# Interface mutations in a minibinder against a bacterial peroxiredoxin

The target was a bacterial thioredoxin-dependent peroxiredoxin.

Target sequence: MLPGVTSTSNGLPQAGEPAPKFTLPSTEGGDVSLDDFKGKQAVVLYFYPRDDTPGCTAEACSFRDLRAVFREHGAEILGVSTDSIRSHKKFQEKYGLTFPLLADTDHAVAEQYGVWQQRKFMGREFMGVARTTFVIGKDGKIKAVFPNVKVEGHADKVLEALRD

Starting binder sequence: EEFTEEEIDALMEDPKEYKEIEDLMNFLLGDSDREVSYMIGDYMNISVTRVYLIFFRKYNAKHPSKKLERLIRVVERILADMEREERLQ

Every structure and outcome here reflects a computational prediction of the interface, and none was measured in the lab.

## Step 1: Positions 34 and 35

Mutating the binder's arginine 34 to histidine and glutamate 35 to serine gave a far poorer predicted binder than the start. Both sat in helix 3, where Arg34 had formed a salt bridge with target Glu152, and Glu35 had hydrogen-bonded to the target backbone at Val151 and Glu152. The shorter replacements probably could not reach those partners, though the variant could not be placed reliably.

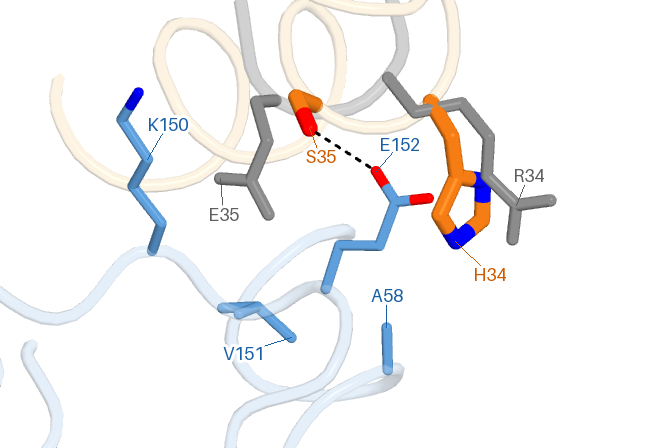
Arginine 34 to histidine and glutamate 35 to serine, with old side chains gray, new ones orange, and target Ala58, Lys150, Val151 and Glu152 blue. These views use one predicted model apiece and draw its polar contacts as dashes; a bond that most other predictions lack is treated as absent in the text.

## Step 2: Positions 21, 35 and 42

Isoleucine 21 to tryptophan, glutamate 35 to isoleucine and aspartate 42 to glutamine together ranked far worse than the start. Binder Ile21 had rested against target Phe121, and binder Asp42 had paired with target Arg131. No convincing binding mode remained. Added bulk at 21, lost hydrogen bonding at 35 and lost charge at 42 were all plausible causes.

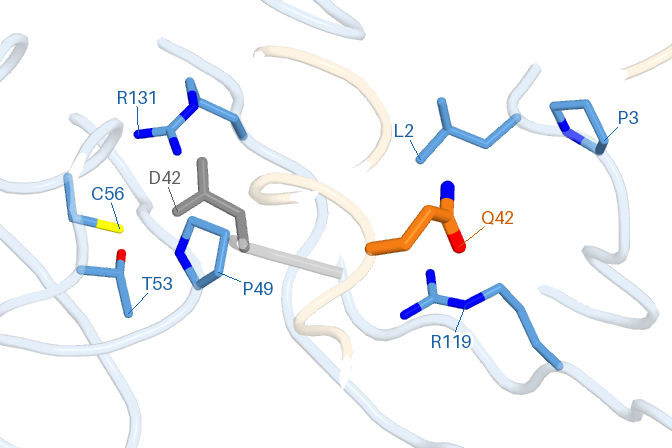
Aspartate 42 to glutamine, with the variant overlaid on the earlier pose near target Pro49, Thr53, Cys56 and Arg131.

## Step 3: Positions 3, 24 and 27

Phenylalanine 3 to tyrosine, leucine 24 to tyrosine and phenylalanine 27 to tyrosine produced a far better predicted binder, which became the running best. In the binder's N-terminal loop, Phe3 had lain against target Phe121, Met122 and Arg124. Tyr3 still packed against the latter two and added hydrogen bonds to the backbone of Phe121 and Met122.

In binder helix 2, Tyr24 kept the contact with target Pro3 and also reached Phe121, while Tyr27 stayed on target Leu2 and Pro3. Farther away, binder Asp42 left target Pro49 and gained hydrogen bonds to the backbone of Gly55 and Cys56. Adding polar contacts while retaining aromatic packing probably helped, but no single mutation could be credited.

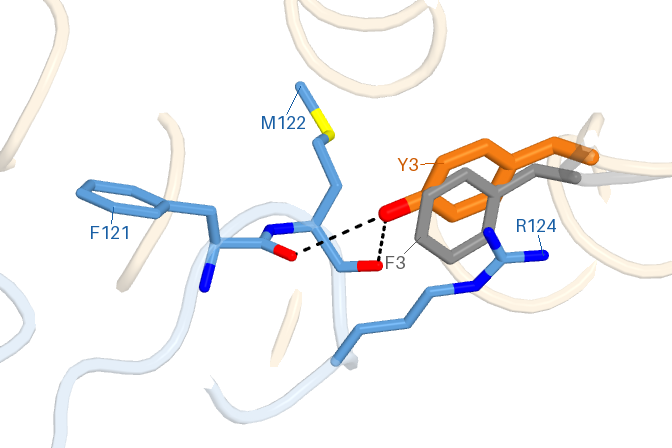
Phenylalanine 3 to tyrosine beside target Phe121, Met122 and Arg124.

## Step 4: Positions 35, 52 and 55

With glutamate 35 to leucine, tyrosine 52 to phenylalanine and phenylalanine 55 to tyrosine, the design greatly underperformed the running best in silico. In binder helix 4, Tyr52 had covered target Phe121 and Met122, while Phe55 had only grazed Met122. The new complex was too uncertain to interpret, but leucine could not have supplied the hydrogen bonds of binder Glu35, making that mutation a reasonable suspect.

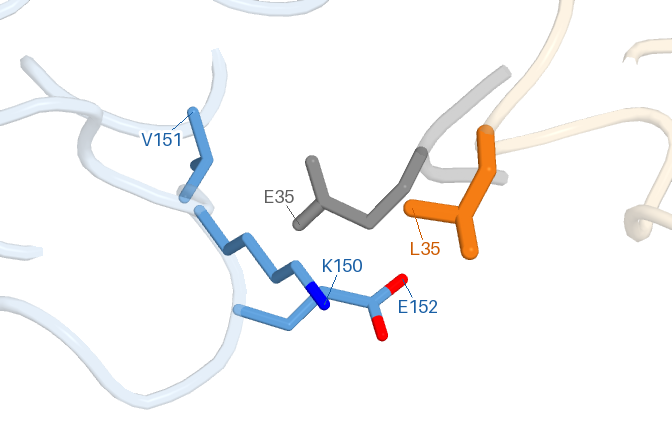
Glutamate 35 to leucine beside target Lys150, Val151 and Glu152.

## Step 5: Positions 34 and 38

Changing arginine 34 to glutamate and tyrosine 38 to glutamate was expected to hurt binding severely. The ring of binder Tyr38 had lain across target Pro54, Gly55, Ala58 and Val151, a largely nonpolar surface ill suited to a carboxylate. The charge reversal at 34 may also have turned attraction to target Glu152 into repulsion. There was no dependable pose against which to check either idea.

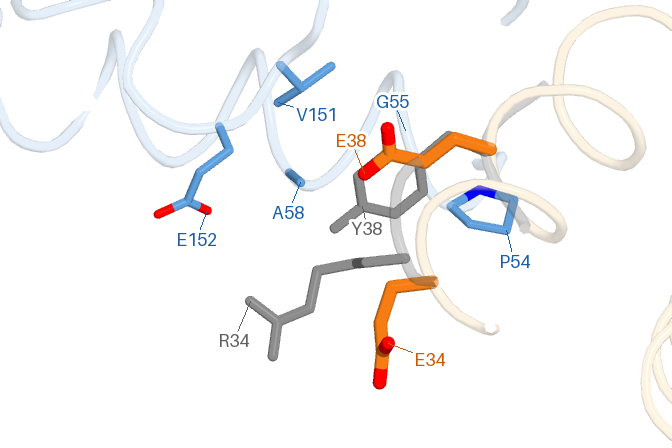
Arginine 34 to glutamate and tyrosine 38 to glutamate near target Pro54, Gly55, Ala58, Val151 and Glu152.

## Step 6: Positions 7, 24 and 41

The combination of glutamate 7 to aspartate, tyrosine 24 to arginine and glycine 41 to serine ranked far worse than the running best. On the binder, Glu7 had paired with target Arg124, Tyr24 had contacted target Pro3 and Phe121, and Gly41 had skimmed target Thr53 and Pro54. The variant's placement was uncertain, leaving shorter reach, a charge on a hydrophobic patch and crowding as possible explanations.

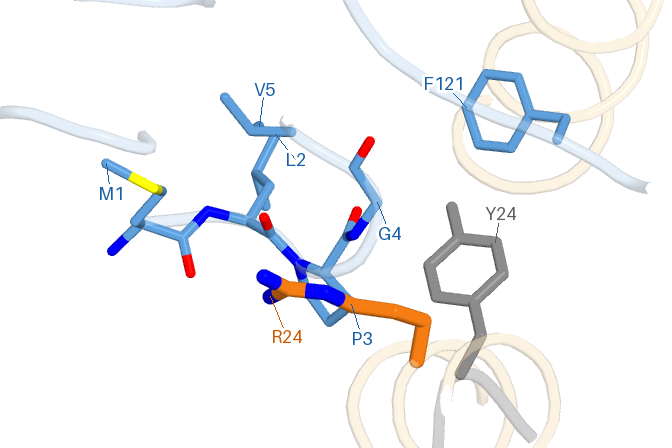
Tyrosine 24 to arginine, with the variant superposed on the earlier pose near target Leu2, Pro3 and Phe121.

## Step 7: Positions 34, 42 and 43

Arginine 34 to tyrosine, aspartate 42 to alanine and tyrosine 43 to tryptophan made a much poorer predicted binder. Binder Asp42 had engaged target Thr53, Gly55, Cys56 and Arg131, while its neighbor Tyr43 had nestled against target Pro49, Arg119 and Phe121. The mutations removed the charges that paired with target Glu152 and Arg131 and enlarged a well-packed ring, which may explain why no credible pose emerged.

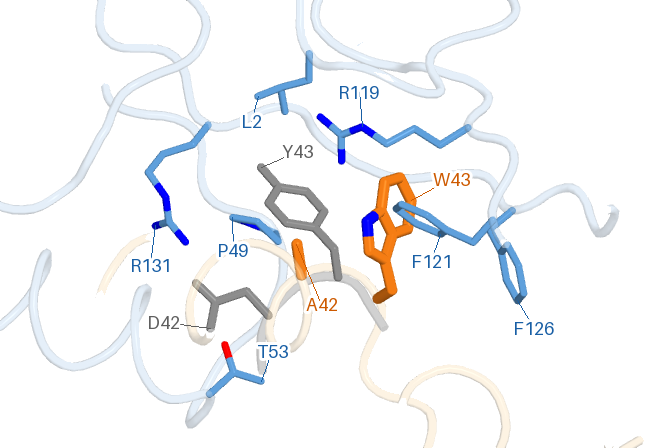
Aspartate 42 to alanine and tyrosine 43 to tryptophan, overlaid on the earlier pose near target Pro49, Thr53, Arg119, Phe121 and Arg131.

## Step 8: Position 3

On its own, tyrosine 3 to glutamate ranked far worse than the running best. Binder Glu3 made no lasting contact, giving up the tyrosine's packing and its hydrogen bonds to the backbone of target Phe121 and Met122. Binder Glu1 also let go of target Arg124, and binder Val48 of target Phe126. The ring apparently helped hold the N-terminal loop against the target.

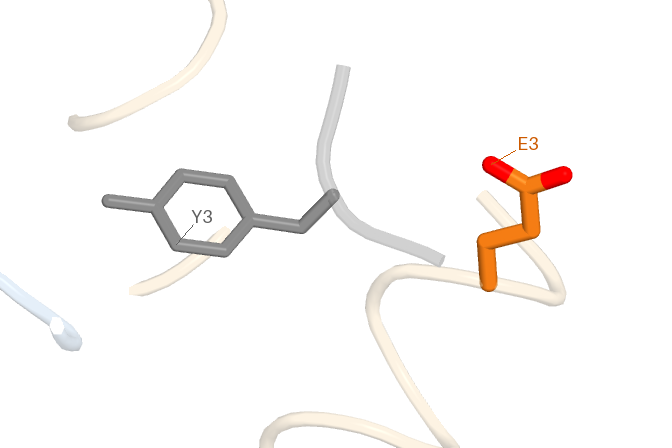
Tyrosine 3 to glutamate, with the old binder overlaid on the new pose and no target residue near enough to draw.

## Step 9: Positions 2, 11 and 44

A variant carrying glutamate 2 to tyrosine, leucine 11 to serine and methionine 44 to leucine underperformed the running best in silico. Binder residues 1 and 2 lost their backbone hydrogen bonds to target Arg124, and Tyr3 lost its bond to target Phe121. Binder Ser11 still met target Met122, but offered less hydrophobic surface. Whereas binder Met44 had leaned on target Phe121, Leu44 merely brushed target Arg50. Several small losses probably added up.

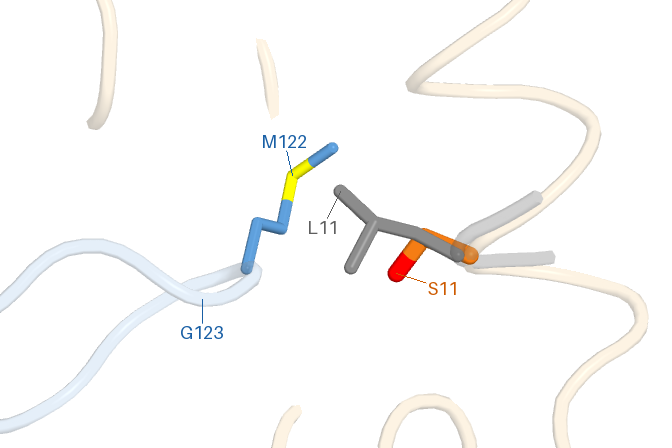
Leucine 11 to serine beside target Met122 and Gly123.

## Step 10: Positions 17, 20 and 42

Together, glutamate 17 to glutamine, glutamate 20 to alanine and aspartate 42 to glutamate were expected to hurt greatly. Glu17 and Glu20, in binder helix 2, had both formed salt bridges with target Lys120. Those charges disappeared just as the acid facing target Arg131 grew longer. Without a trustworthy pose, the effects could not be separated.

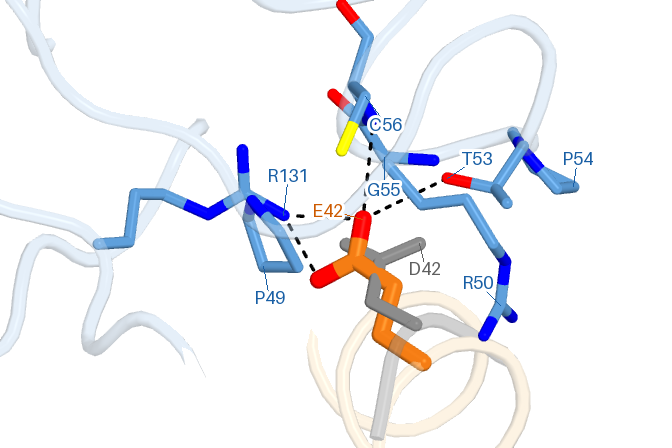
Aspartate 42 to glutamate near target Thr53, Gly55, Cys56 and Arg131.

## Step 11: Positions 3 and 51

Pairing tyrosine 3 to aspartate with valine 51 to tryptophan yielded a far poorer predicted binder. Like glutamate before it, aspartate at binder position 3 found no stable partner. Binder Trp51 reached target Phe121 as well as Met122, but binder Glu1, Leu11 and Val48 lost contacts with target Arg124, Met122 and Phe126, respectively. The resemblance to step 8 suggested that losing Tyr3 accounted for much of the drop.

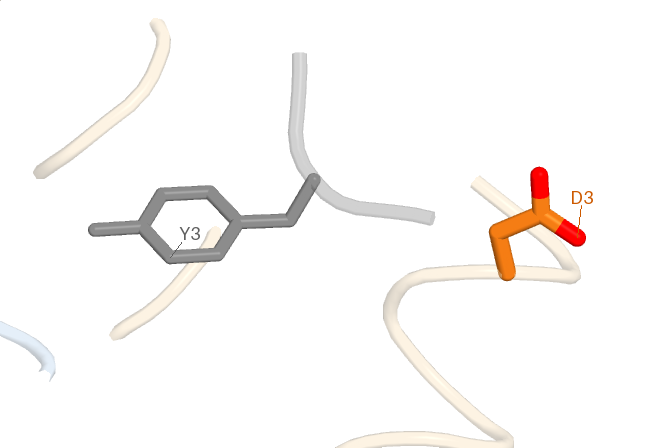
Tyrosine 3 to aspartate, with the old binder superposed on the new pose and no target residue within drawing range.

## Step 12: Position 21

The single mutation isoleucine 21 to asparagine ranked better and joined the running best. Both side chains lay against target Met122 from helix 2, so the local contacts did not explain the gain. Elsewhere, binder Tyr27 acquired a hydrogen bond to target Lys150 and binder Asp42 settled against target Thr53, perhaps reflecting a small shift in how the binder sat.

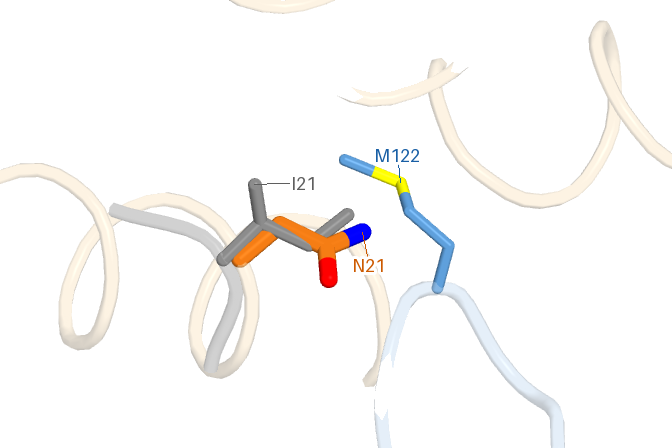
Isoleucine 21 to asparagine beside target Met122.

## Step 13: Position 42

Aspartate 42 to glutamate, this time alone, gave a poorer predicted binder than the running best. Binder Glu42 preserved the hydrogen bonds to target Thr53, Gly55 and Cys56 and the salt bridge to Arg131. However, binder Tyr3 and Tyr43 lost hydrogen bonds to the target backbone at Phe121 and Arg131, and binder Tyr38 came off target Ala58. Accommodating the extra methylene seemed to disturb the rest of the interface.

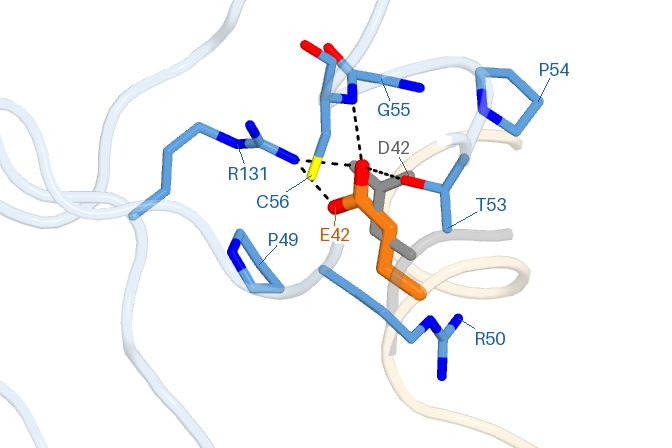
Aspartate 42 to glutamate among target Arg50, Thr53, Gly55, Cys56 and Arg131.

## Step 14: Positions 13 and 39

With glutamate 13 to glutamine and methionine 39 to glutamate, the design outperformed the running best in silico, and both mutations were carried forward. Binder Met39 had no steady partner by this point, whereas Glu39 formed a salt bridge from helix 3 to target Arg119. Binder Tyr52 also gained a hydrogen bond to the backbone of target Met122, although some packing against target Glu152 and Arg119 was lost. Since binder position 13 made no lasting contact in either form, the new charge pair was the likelier cause.

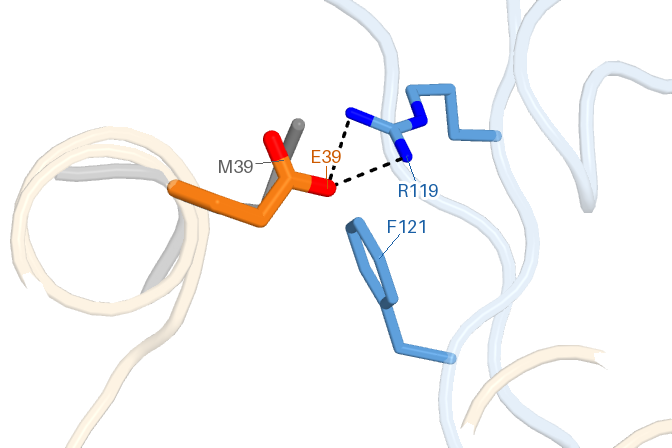
Methionine 39 to glutamate beside target Arg119 and Phe121.

## Step 15: Positions 20 and 38

Mutating glutamate 20 to tryptophan and tyrosine 38 to tryptophan was expected to hurt. Binder Trp20 traded the salt bridge with target Lys120 for packing against Gly4 and Lys120. Binder Trp38 retained the tyrosine's partners and added target Glu152, but binder Gly41 lost its backbone hydrogen bond to target Arg50. Broader packing apparently did not repay the polar losses.

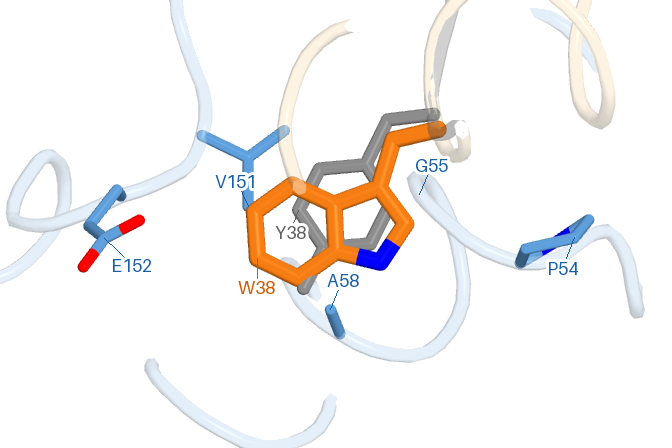
Tyrosine 38 to tryptophan near target Pro54, Gly55, Ala58, Val151 and Glu152.

## Step 16: Position 51

Valine 51 to methionine ranked worse than the running best. This helix 4 position touched target Met122 before and after, and binder Ile8 now joined it there. Meanwhile, target Arg124 lost both its hydrogen bond to the backbone of binder Glu2 and its salt bridge with Glu7. The longer side chain may have nudged the target's turn away from the binder's N-terminus.

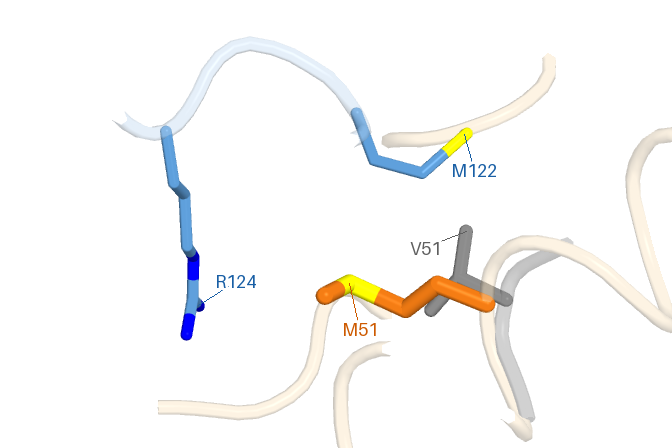
Valine 51 to methionine near target Met122 and Arg124.

## Step 17: Positions 37, 39 and 51

Serine 37 to valine, glutamate 39 to aspartate and valine 51 to alanine left the ranking essentially unchanged and were not kept. Binder Val37 packed against target Pro54, which serine had scarcely reached. Binder Asp39 maintained the salt bridge to target Arg119, and Ala51 still touched target Met122. These positions seemed tolerant of the substitutions, though gains and losses could have cancelled.

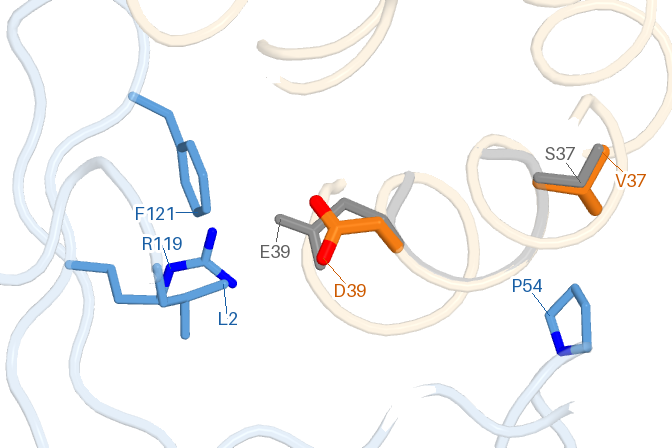
Serine 37 to valine and glutamate 39 to aspartate near target Leu2, Pro54, Arg119 and Phe121.

## Step 18: Position 42

The aspartate 42 to tyrosine variant underperformed the running best in silico by a wide margin. Binder Tyr42 lay against target Pro49 and Arg50, abandoning the hydrogen bonds to Thr53, Gly55 and Cys56 and the salt bridge to Arg131. Binder Tyr43 also lost its hold on target Pro49 and Arg131. A bulky neutral ring was presumably a poor substitute at a site suited to a small anion.

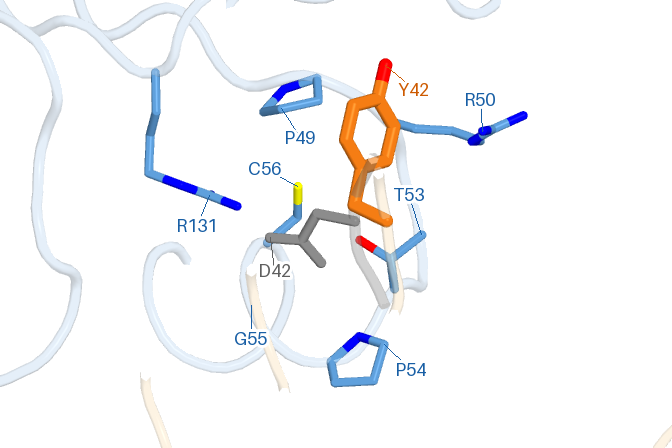
Aspartate 42 to tyrosine among target Pro49, Arg50, Thr53, Cys56 and Arg131.

## The resulting design

The best design overall came from step 14 and ranked far better than the start. It carried Tyr3, Tyr24 and Tyr27 from step 3, Asn21 from step 12, and Gln13 and Glu39 from step 14.

Final binder sequence: EEYTEEEIDALMQDPKEYKENEDYMNYLLGDSDREVSYEIGDYMNISVTRVYLIFFRKYNAKHPSKKLERLIRVVERILADMEREERLQ

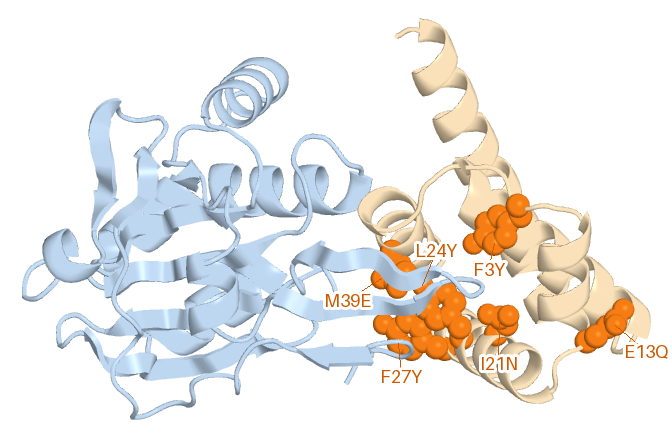
The whole final complex, with the target pale blue, the binder pale orange and side chains that differ from the start shown as orange spheres.

## What this target wants from a binder

The predictions favored two anchors most clearly, each supported by single mutations. Binder position 42 called for aspartate, which paired with target Arg131 and hydrogen-bonded to Thr53, Gly55 and Cys56. Binder position 3 did best as tyrosine, combining packing with hydrogen bonding to the target backbone around Met122.

Along binder helix 3, the favored pattern was Arg34 opposite target Glu152, Glu35 against the nearby target backbone, Tyr38 over target Pro54, an acid at 39 facing target Arg119, and Tyr43 against target Pro49. Around target Pro3, Phe121 and Met122, the best design placed aromatic and hydrophobic residues, including Leu11, Tyr24, Tyr27 and Tyr52, though polar asparagine ranked above isoleucine at 21. Binder acids at 7, 17 and 20 complemented target Arg124 and Lys120. Most of these preferences came from grouped mutations and were therefore less certain.

The predictions argued against an acid at binder position 3, a longer or neutral residue at 42, a side chain larger than valine at 51, and combinations that stripped out established salt bridges or Glu35. Extra bulk was favored only where the surrounding polar contacts survived.